Scientist: The surface this nanobody covers is a helical patch and a neighbouring loop on Regulator, a protein from Rhizobiaceae.

The target sequence is MPTESPVRIAIVDDDQILLDSLRDFFDAVGIEAITHSSAEAFLAAHSDDVDCVLADLKMPGMSGIDLLQRIVAAGGPPVCMMTSFADNHTKTKASSLGAAGFLEKPIRSSELLDFIKRSCPRHT

The starting nanobody is EVKLVESGGGLVQPGGSLRLSCAASGSTSSIRNMGWYRQTPGKQRDLVADISRGGIIQYGDSVKGRFTISRDNTKNTVYLQMNSLKPEDTAVYYCYGRTRERVKYWGQGTQVTVSS

Backbone model:
């Protein structure tokens, strides 16, 4: 199909500086990043057209764990959680709920690319 | 304009540690990435470490696992913690900053010497 679009990833995090940095990184490698400052904003935007989701574990309002549960229950795209070392208990819970991966902050660019490669079959 | 000032270099024994700092002044809100390159005489500058404002990090292959970059956006300062230093880490270390417009700024460099 000549209409094949680039890989699209949704990023959900209340840290605008991180969102800007992730957009810059993904733009440089040819991946379309769609950013949302909250889980609620992501859900309201209707996410059927993204290949995978990066979501922060701890956010005001709806948490990353709650968001993960909703996406998995809806049969949605793979979700990678962005975590800190302090979230080991929550990390275990997210894995049991079906998270496709975890990225520890500060995020290494090689780990971002590894997640995309594993989780977004169109990226090749 | 952006000005970058490095500090923390010096002479250290193999296996030792050093911490480099680089403070940015001027139009610092325009700086997207900061980091470190190093250069030995007669060779090209090599990436040591790079960090974005949001904490996206890249390391050069030769320093992976031994060096840690961090950044304090409120102080416009980047740090490089260098552990398990080897004689081959001897170089001039240059602080580096890059704007959204891809303008690059370099510090004047600080010497790191690893020798017994």
């Amino acid at each position: 199909m000549p209409t094949e679009s680039p890989v699209r990833i949704a990023i959900v995090d209340d840290d605008q500086i991180l969102l800007d940095s992730l957009r810059d990184f993904f733009d440089a490698v040819g991946i379309e990043a769609i950013t949302h400052s909250s889980a609620e904003a992501f859900l309201a935007a209707h996410s059927d057209d993204v290949d995978c989701v990066l979501a922060d574990l701890k956010m005001p309002g709806m948490s990353g764990i709650d968001l993960l549960q909703r996406i998995v229950a809806a049969g949605g795209p793979p979700v990678c959680m962005m975590t800190s070392f302090a979230d080991n208990h929550t990390k275990t819970k997210a894995s049991s709920l079906g998270a496709a991966g975890f990225l520890e902050k500060p995020i290494r660019s090689s780990e971002l690319l590894d997640f995309i490669k594993r989780s977004c079959p169109r990226h090749t | 304009e952006v000005k970058l000032v490095e500090s923390g270099g010096g002479l250290v024994q193999p296996g030792g540690s050093l911490r480099l700092s680089c403070a940015a002044s001027g139009s610092t809100s325009s700086i997207r990435n900061m980091g470190w390159y190093r250069q030995t005489p007669g060779k090209q500058r090599d990436l040591v470490a790079d960090i974005s404002r949001g904490g996206i990090i890249q390391y050069g292959d030769s320093v992976k696992g031994r060096f840690t970059i961090s950044r304090d956006n409120t102080k416009n300062t980047v740090y490089l913690q260098m552990n398990s230093l080897k004689p081959e880490d001897t170089a001039v270390y240059y602080c580096y900053g890059r704007t959204r417009e891809r303008v690059k700024y370099w510090g004047q460099g600080t010497q790191v010497t690893v020798s017994s």

Numbering each chain sequentially, where do they meet?

Colleague: Mostly at the binder's CDR2. Its S52 and G54 hydrogen-bond to target S21, I56 nestles between helix and loop, and G55 and I57 pair with the target's backbone along I107 to S109. In CDR1, R32 forms a salt bridge with target D24. These structures and every mutation's effects are inferred by computation, not measured.

Scientist: Step one applies R53->E, G55->A and R102->I to the binder. R53 grazes target I17 and S21, G55 pairs with target I107, and R102 in CDR3 has no steady partner. What happens?

Colleague: The variant is predicted to bind better and becomes the template for further mutations. E53 packs against target I17, A55 keeps the backbone bond, and I102 still lacks a steady contact. Binder R100 now rests on target D24, and in this template it forms salt bridges with D24 and D27. Closer packing may explain the gain, but no single mutation can be credited.

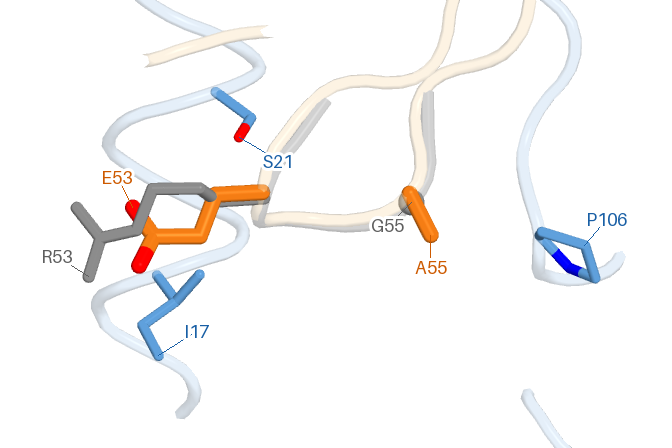
Binder G55->A and R53->E, with old side chains gray, new ones orange, and target I17, S21 and P106 blue. Each close-up shows one of several predicted models, with close polar atoms joined by dashes; the text counts only contacts that most of the models share.

Scientist: What about G54->A, A55->D and I56->V? The first two positions bond through their backbones to target S21 and I107, while I56 touches target S21, L22, I107 and S109.

Colleague: Together they are expected to hurt badly, and no reliable binding pose emerges. Valine is a carbon smaller than isoleucine and may underfill that largely hydrophobic patch.

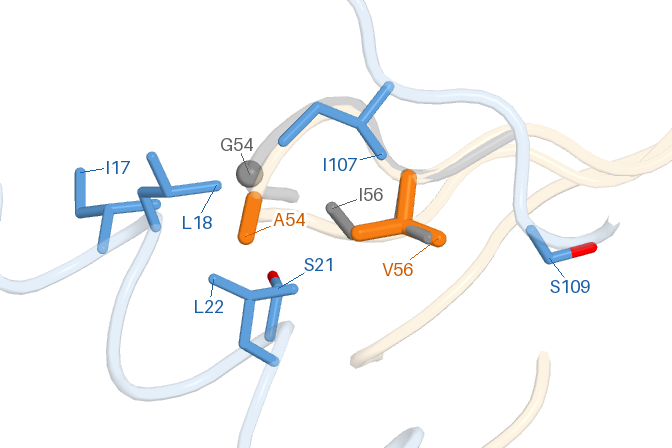
I56->V and G54->A, overlaid on the template's pose, near target S21, L22 and I107.

Scientist: Next come G54->R, Y59->W and R100->H, at positions meeting target S21, R108 and the D24/D27 pair, respectively.

Colleague: This step underperforms severely in silico, with no dependable contacts to inspect. Histidine is shorter than arginine and mostly neutral, so it probably cannot sustain those salt bridges.

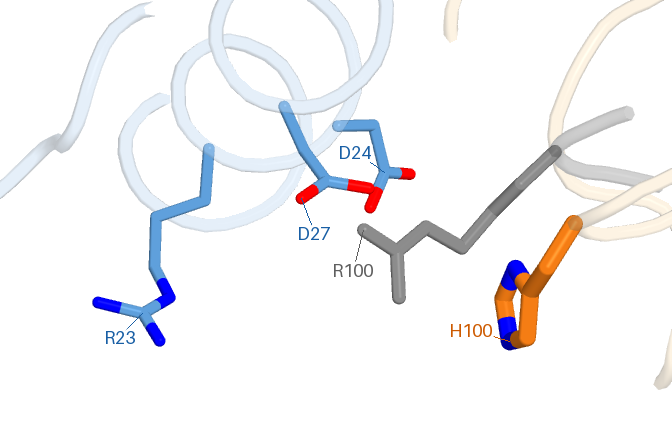
R100->H in the template's pose, with target R23, D24 and D27.

Scientist: And S52->E, I56->V and Y59->A? S52 bonds to target S21, I56 lies against target L22, and Y59 leans on target R108.

Colleague: That variant is predicted to bind far worse, and its placement is uncertain. Glutamate could be repelled by the acidic target helix, while the other two mutations remove packing surface.

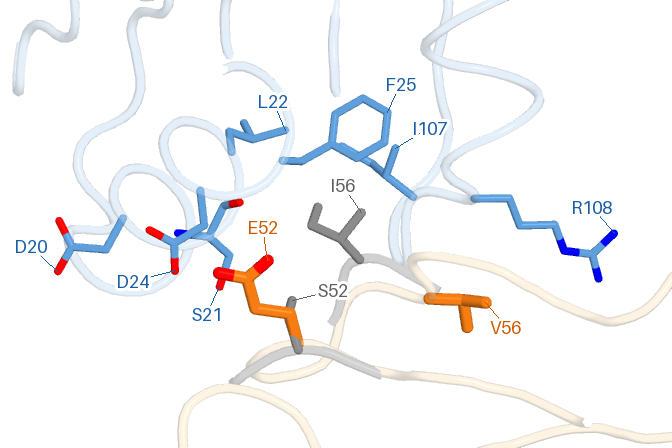
I56->V and S52->E, superposed on the template, beside target D20, S21, L22 and D24.

Scientist: How do S52->P, E53->Y and I56->L fare? The old residues' target partners include S21, I17 and L22, in that order.

Colleague: They are expected to hurt greatly, leaving no convincing pose. Proline has neither a hydroxyl nor a backbone NH, so it may lose the bond to S21 and distort CDR2.

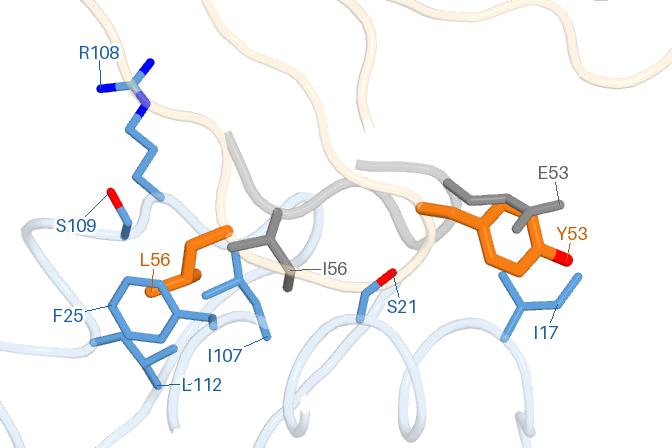
I56->L and E53->Y in the template's pose, near target I17, S21 and I107.

Scientist: Take A55->I, I56->V and Q58->D. A55 pairs with target I107, I56 packs between helix and loop, and Q58 brushes target S109.

Colleague: In silico, this underperforms by a wide margin and has no settled interface. A run of beta-branched residues from 55 to 57 might shift the backbone pairing, though valine's smaller size could also matter.

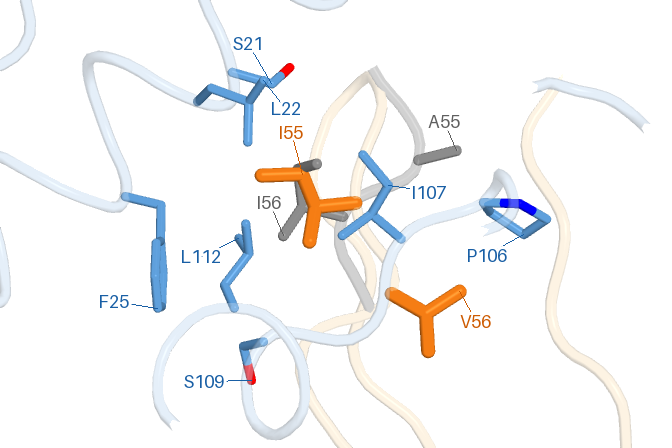
I56->V and A55->I beside target L22, P106 and I107.

Scientist: What of R32->Y and R100->K? Both arginines form salt bridges with target D24, and R100 also reaches target D27.

Colleague: The pair is predicted to bind much worse, without a trustworthy pose. Tyrosine removes one positive charge. Lysine keeps the other, but may not match arginine's reach and paired hydrogen bonds.

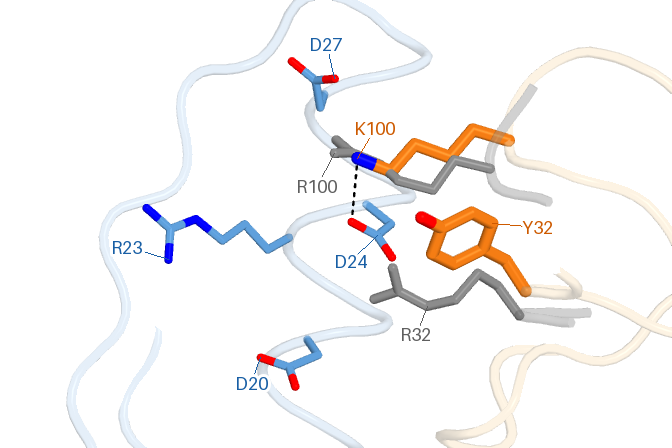
R100->K and R32->Y with target D20, D24 and D27.

Scientist: Then R32->N and S52->P, which alter the salt bridge to target D24 and the hydrogen bond to target S21?

Colleague: These are expected to hurt severely, and the binder's position is unresolved. Two polar links to the same helix are probably lost together.

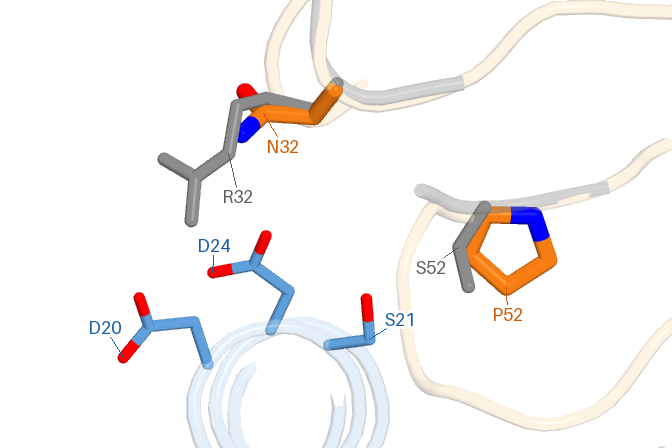
R32->N and S52->P, overlaid on the template, near target D20, S21 and D24.

Scientist: Consider E53->R, A55->Y and I56->L. E53 rests on target I17, while A55 and I56 both contact target I107.

Colleague: The combination underperforms heavily in silico, with no clear pose. The starting design accommodates R53, so suspicion falls more on the other two. Leucine branches differently from isoleucine and may fit less snugly.

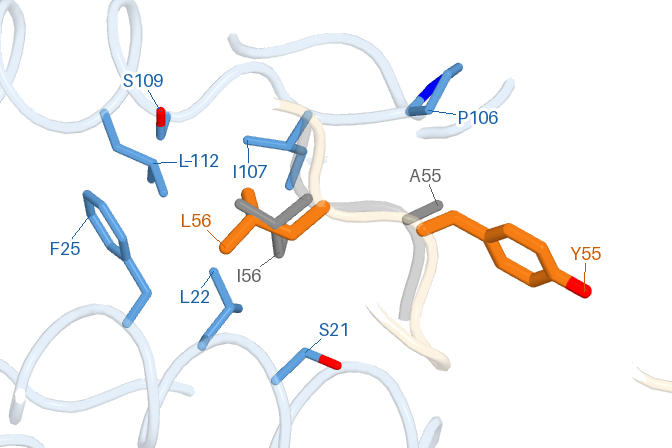
I56->L and A55->Y beside target L22, P106 and I107.

Scientist: How about R32->K, A55->G and I56->Y? R32 pairs with target D24, A55 with target I107, and I56 sits against target L22.

Colleague: It is predicted to bind far worse, and no contacts can be trusted. Glycine restores the starting residue and lysine preserves charge, making the bulky tyrosine a plausible cause.

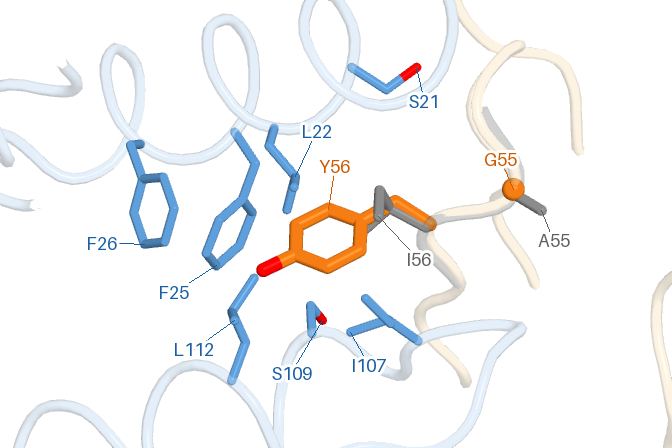
I56->Y and A55->G in the template's pose, near target L22, F25 and I107.

Scientist: Now G54->N, I56->P and I57->T. G54 bonds to target S21, I56 packs beside it, and I57 covers target P106 while pairing with I107 and S109.

Colleague: This step is expected to hurt a great deal and yields no reliable arrangement. Proline may bend the pairing strand, and threonine offers P106 less hydrophobic surface.

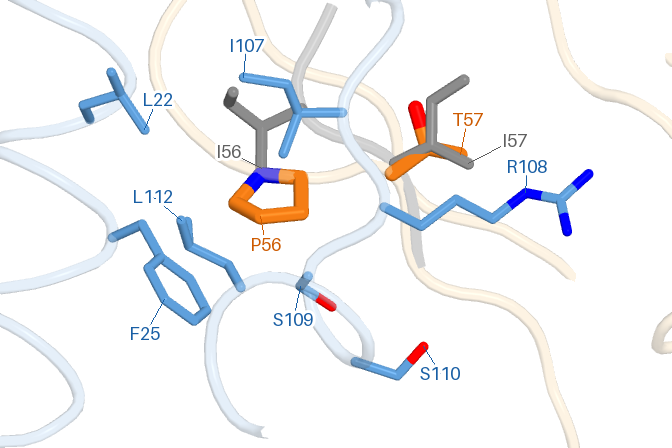
I56->P and I57->T, superposed on the template, with target L22, I107 and S109.

Scientist: And G54->F with I57->L, where glycine bonds to target S21 and isoleucine lies over target P106?

Colleague: They underperform sharply in silico, leaving the pose in doubt. Glycine lets the backbone approach the helix closely, so an aromatic ring there may clash. Leucine's share is unknown.

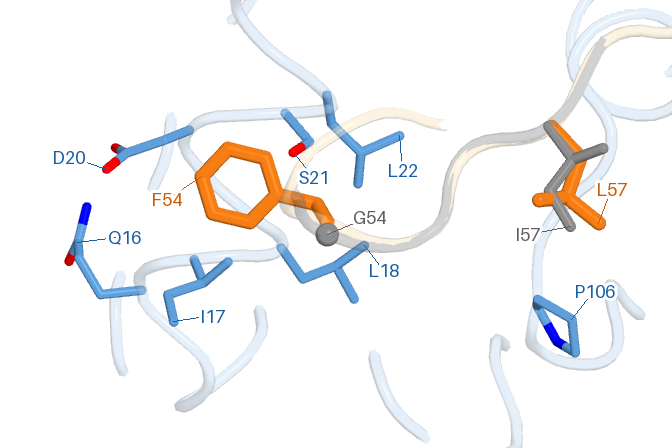
I57->L and G54->F in the template's pose, near target L18, S21 and P106.

Scientist: What follows from S52->A, E53->D and Y59->F? Their present target partners are S21, I17 and R108, respectively.

Colleague: Though chemically modest, the changes are expected to hurt badly, and no firm pose remains. Losing serine's hydroxyl could cost the hydrogen bond, and the shorter aspartate may miss I17.

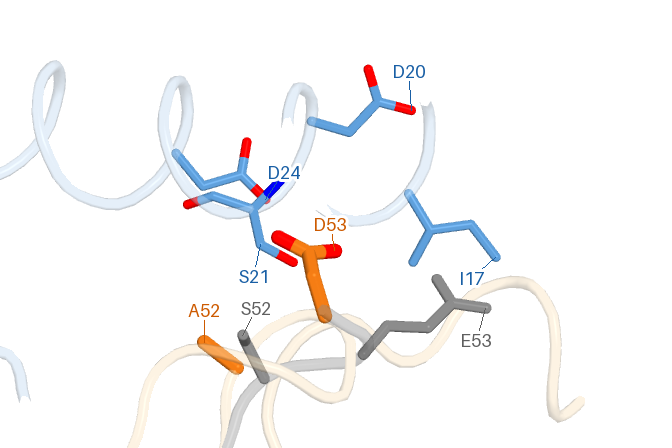
E53->D and S52->A, overlaid on the template, beside target I17, D20 and S21.

Scientist: Suppose R32->T joins G54->R. R32 forms its salt bridge with target D24, and G54 its backbone bond with target S21.

Colleague: The result is predicted to bind much worse and cannot be placed confidently. Net charge is unchanged, which suggests that the arginine's location, or crowding at 54, matters more.

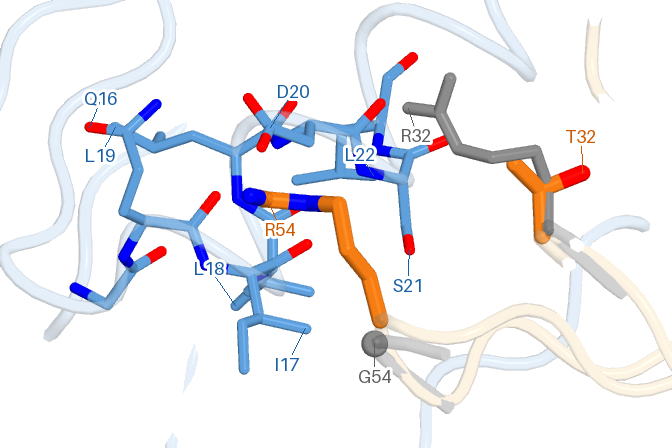
G54->R and R32->T in the template's pose, with target I17, D20 and S21.

Scientist: What about A55->F and I57->M? A55 pairs with target I107, and I57 covers target P106 while bonding to I107 and S109.

Colleague: This variant outperforms the template in silico and replaces it. M57 keeps the backbone bonds and packs against both target P106 and R108. F55 loses its backbone bond and only skims target P106 and I107. Flexible methionine may spread better across the loop, although the two mutations are not separated.

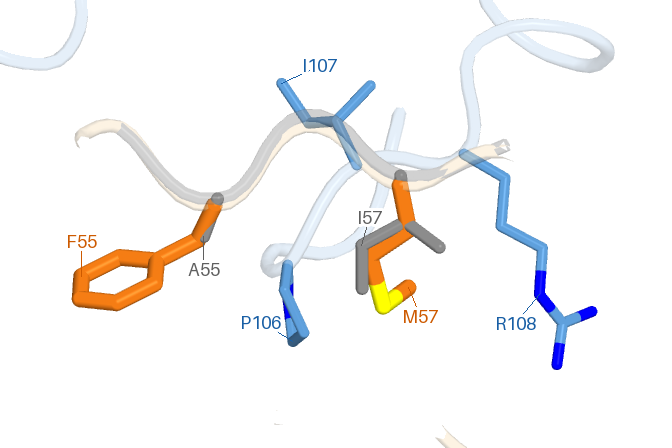
I57->M and A55->F beside target P106, I107 and R108.

Scientist: From that template come R32->T, F55->I and I56->L. R32 pairs with target D24, F55 skims the target loop, and I56 touches target S21, L22 and S109.

Colleague: They are expected to hurt greatly, with no credible pose. A lost salt bridge and a reshaped side chain at 56 could each contribute.

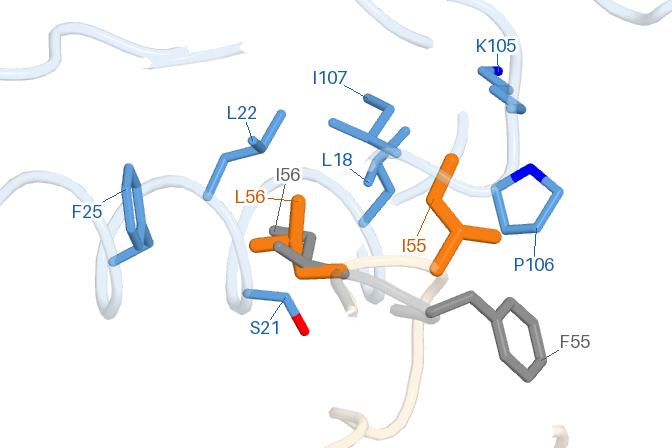
I56->L and F55->I, superposed on the template, near target L22, P106 and I107.

Scientist: And R32->N, S52->I and G54->Y? R32 meets target D24, and the other two hydrogen-bond to target S21.

Colleague: This set underperforms drastically in silico, and its interface is unresolved. It removes a charge and probably crowds the helix where two small residues fit.

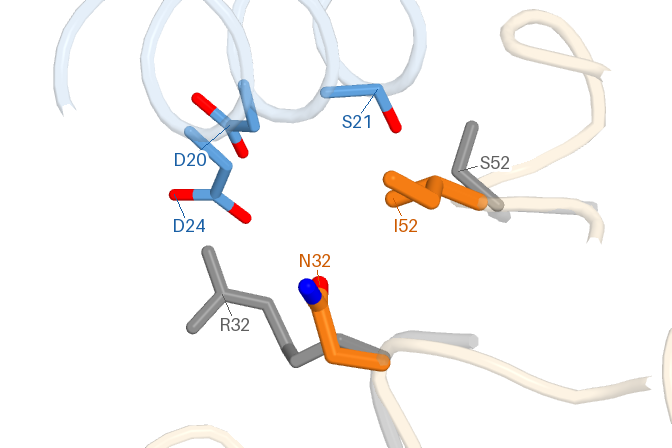
S52->I and R32->N in the template's pose, with target D20, S21 and D24.

Scientist: How do G54->H and Q58->P fare? G54 bonds to target S21, while Q58 lightly touches target S109.

Colleague: The variant is predicted to bind far worse, with no dependable placement. Histidine may be too large, and proline could disturb the backbone pairing of neighbouring M57.

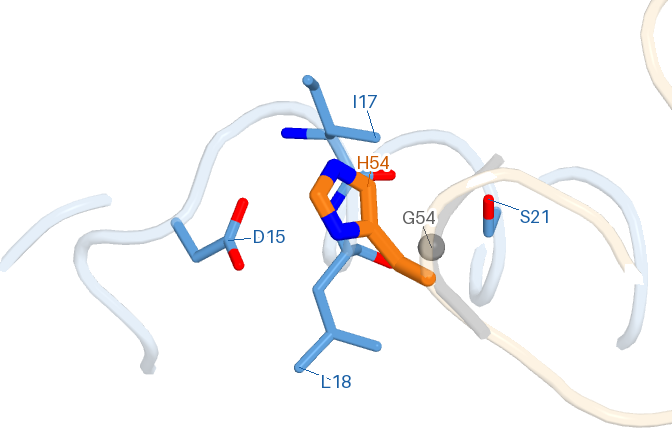
G54->H, overlaid on the template, near target I17, L18 and S21.

Scientist: Which design comes out best overall?

Colleague: The template from step fifteen, carrying R53->E, G55->F, I57->M and R102->I relative to the start. It is predicted to bind better than the starting nanobody, with moderate confidence in the interface.

Its sequence is EVKLVESGGGLVQPGGSLRLSCAASGSTSSIRNMGWYRQTPGKQRDLVADISEGFIMQYGDSVKGRFTISRDNTKNTVYLQMNSLKPEDTAVYYCYGRTREIVKYWGQGTQVTVSS

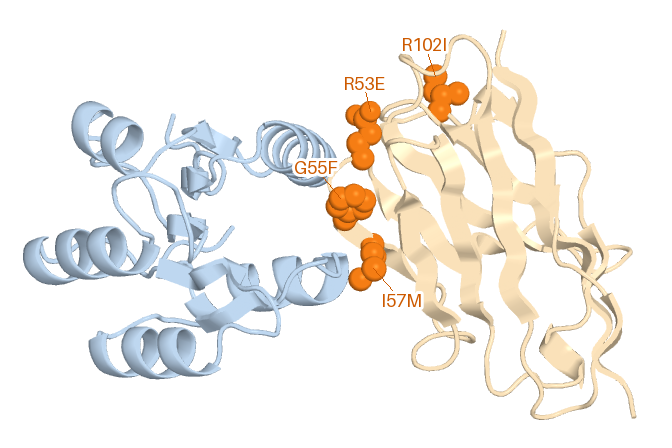
The final complex, with the target pale blue, the binder pale orange, and side chains that differ from the start as orange spheres.

Scientist: So what does this target want from a binder?

Colleague: The predictions favor arginines at binder positions 32 and 100 facing the acidic helix, both reaching target D24 and R100 also D27. They favor small S52 and G54 bonding to target S21, and isoleucine at 56 against target S21, L22 and S109. At 57 they favor a hydrophobic side chain over target P106, with its backbone paired to I107 and S109, and methionine there also reaches R108. Positions 53 and 55 allow some variety.

They argue against removing those arginines, enlarging G54, reshaping I56 or putting proline into CDR2. Every step altering R32, S52, G54, I56 or R100 underperforms badly in silico, but each carries several mutations, so these preferences remain inferences from combinations.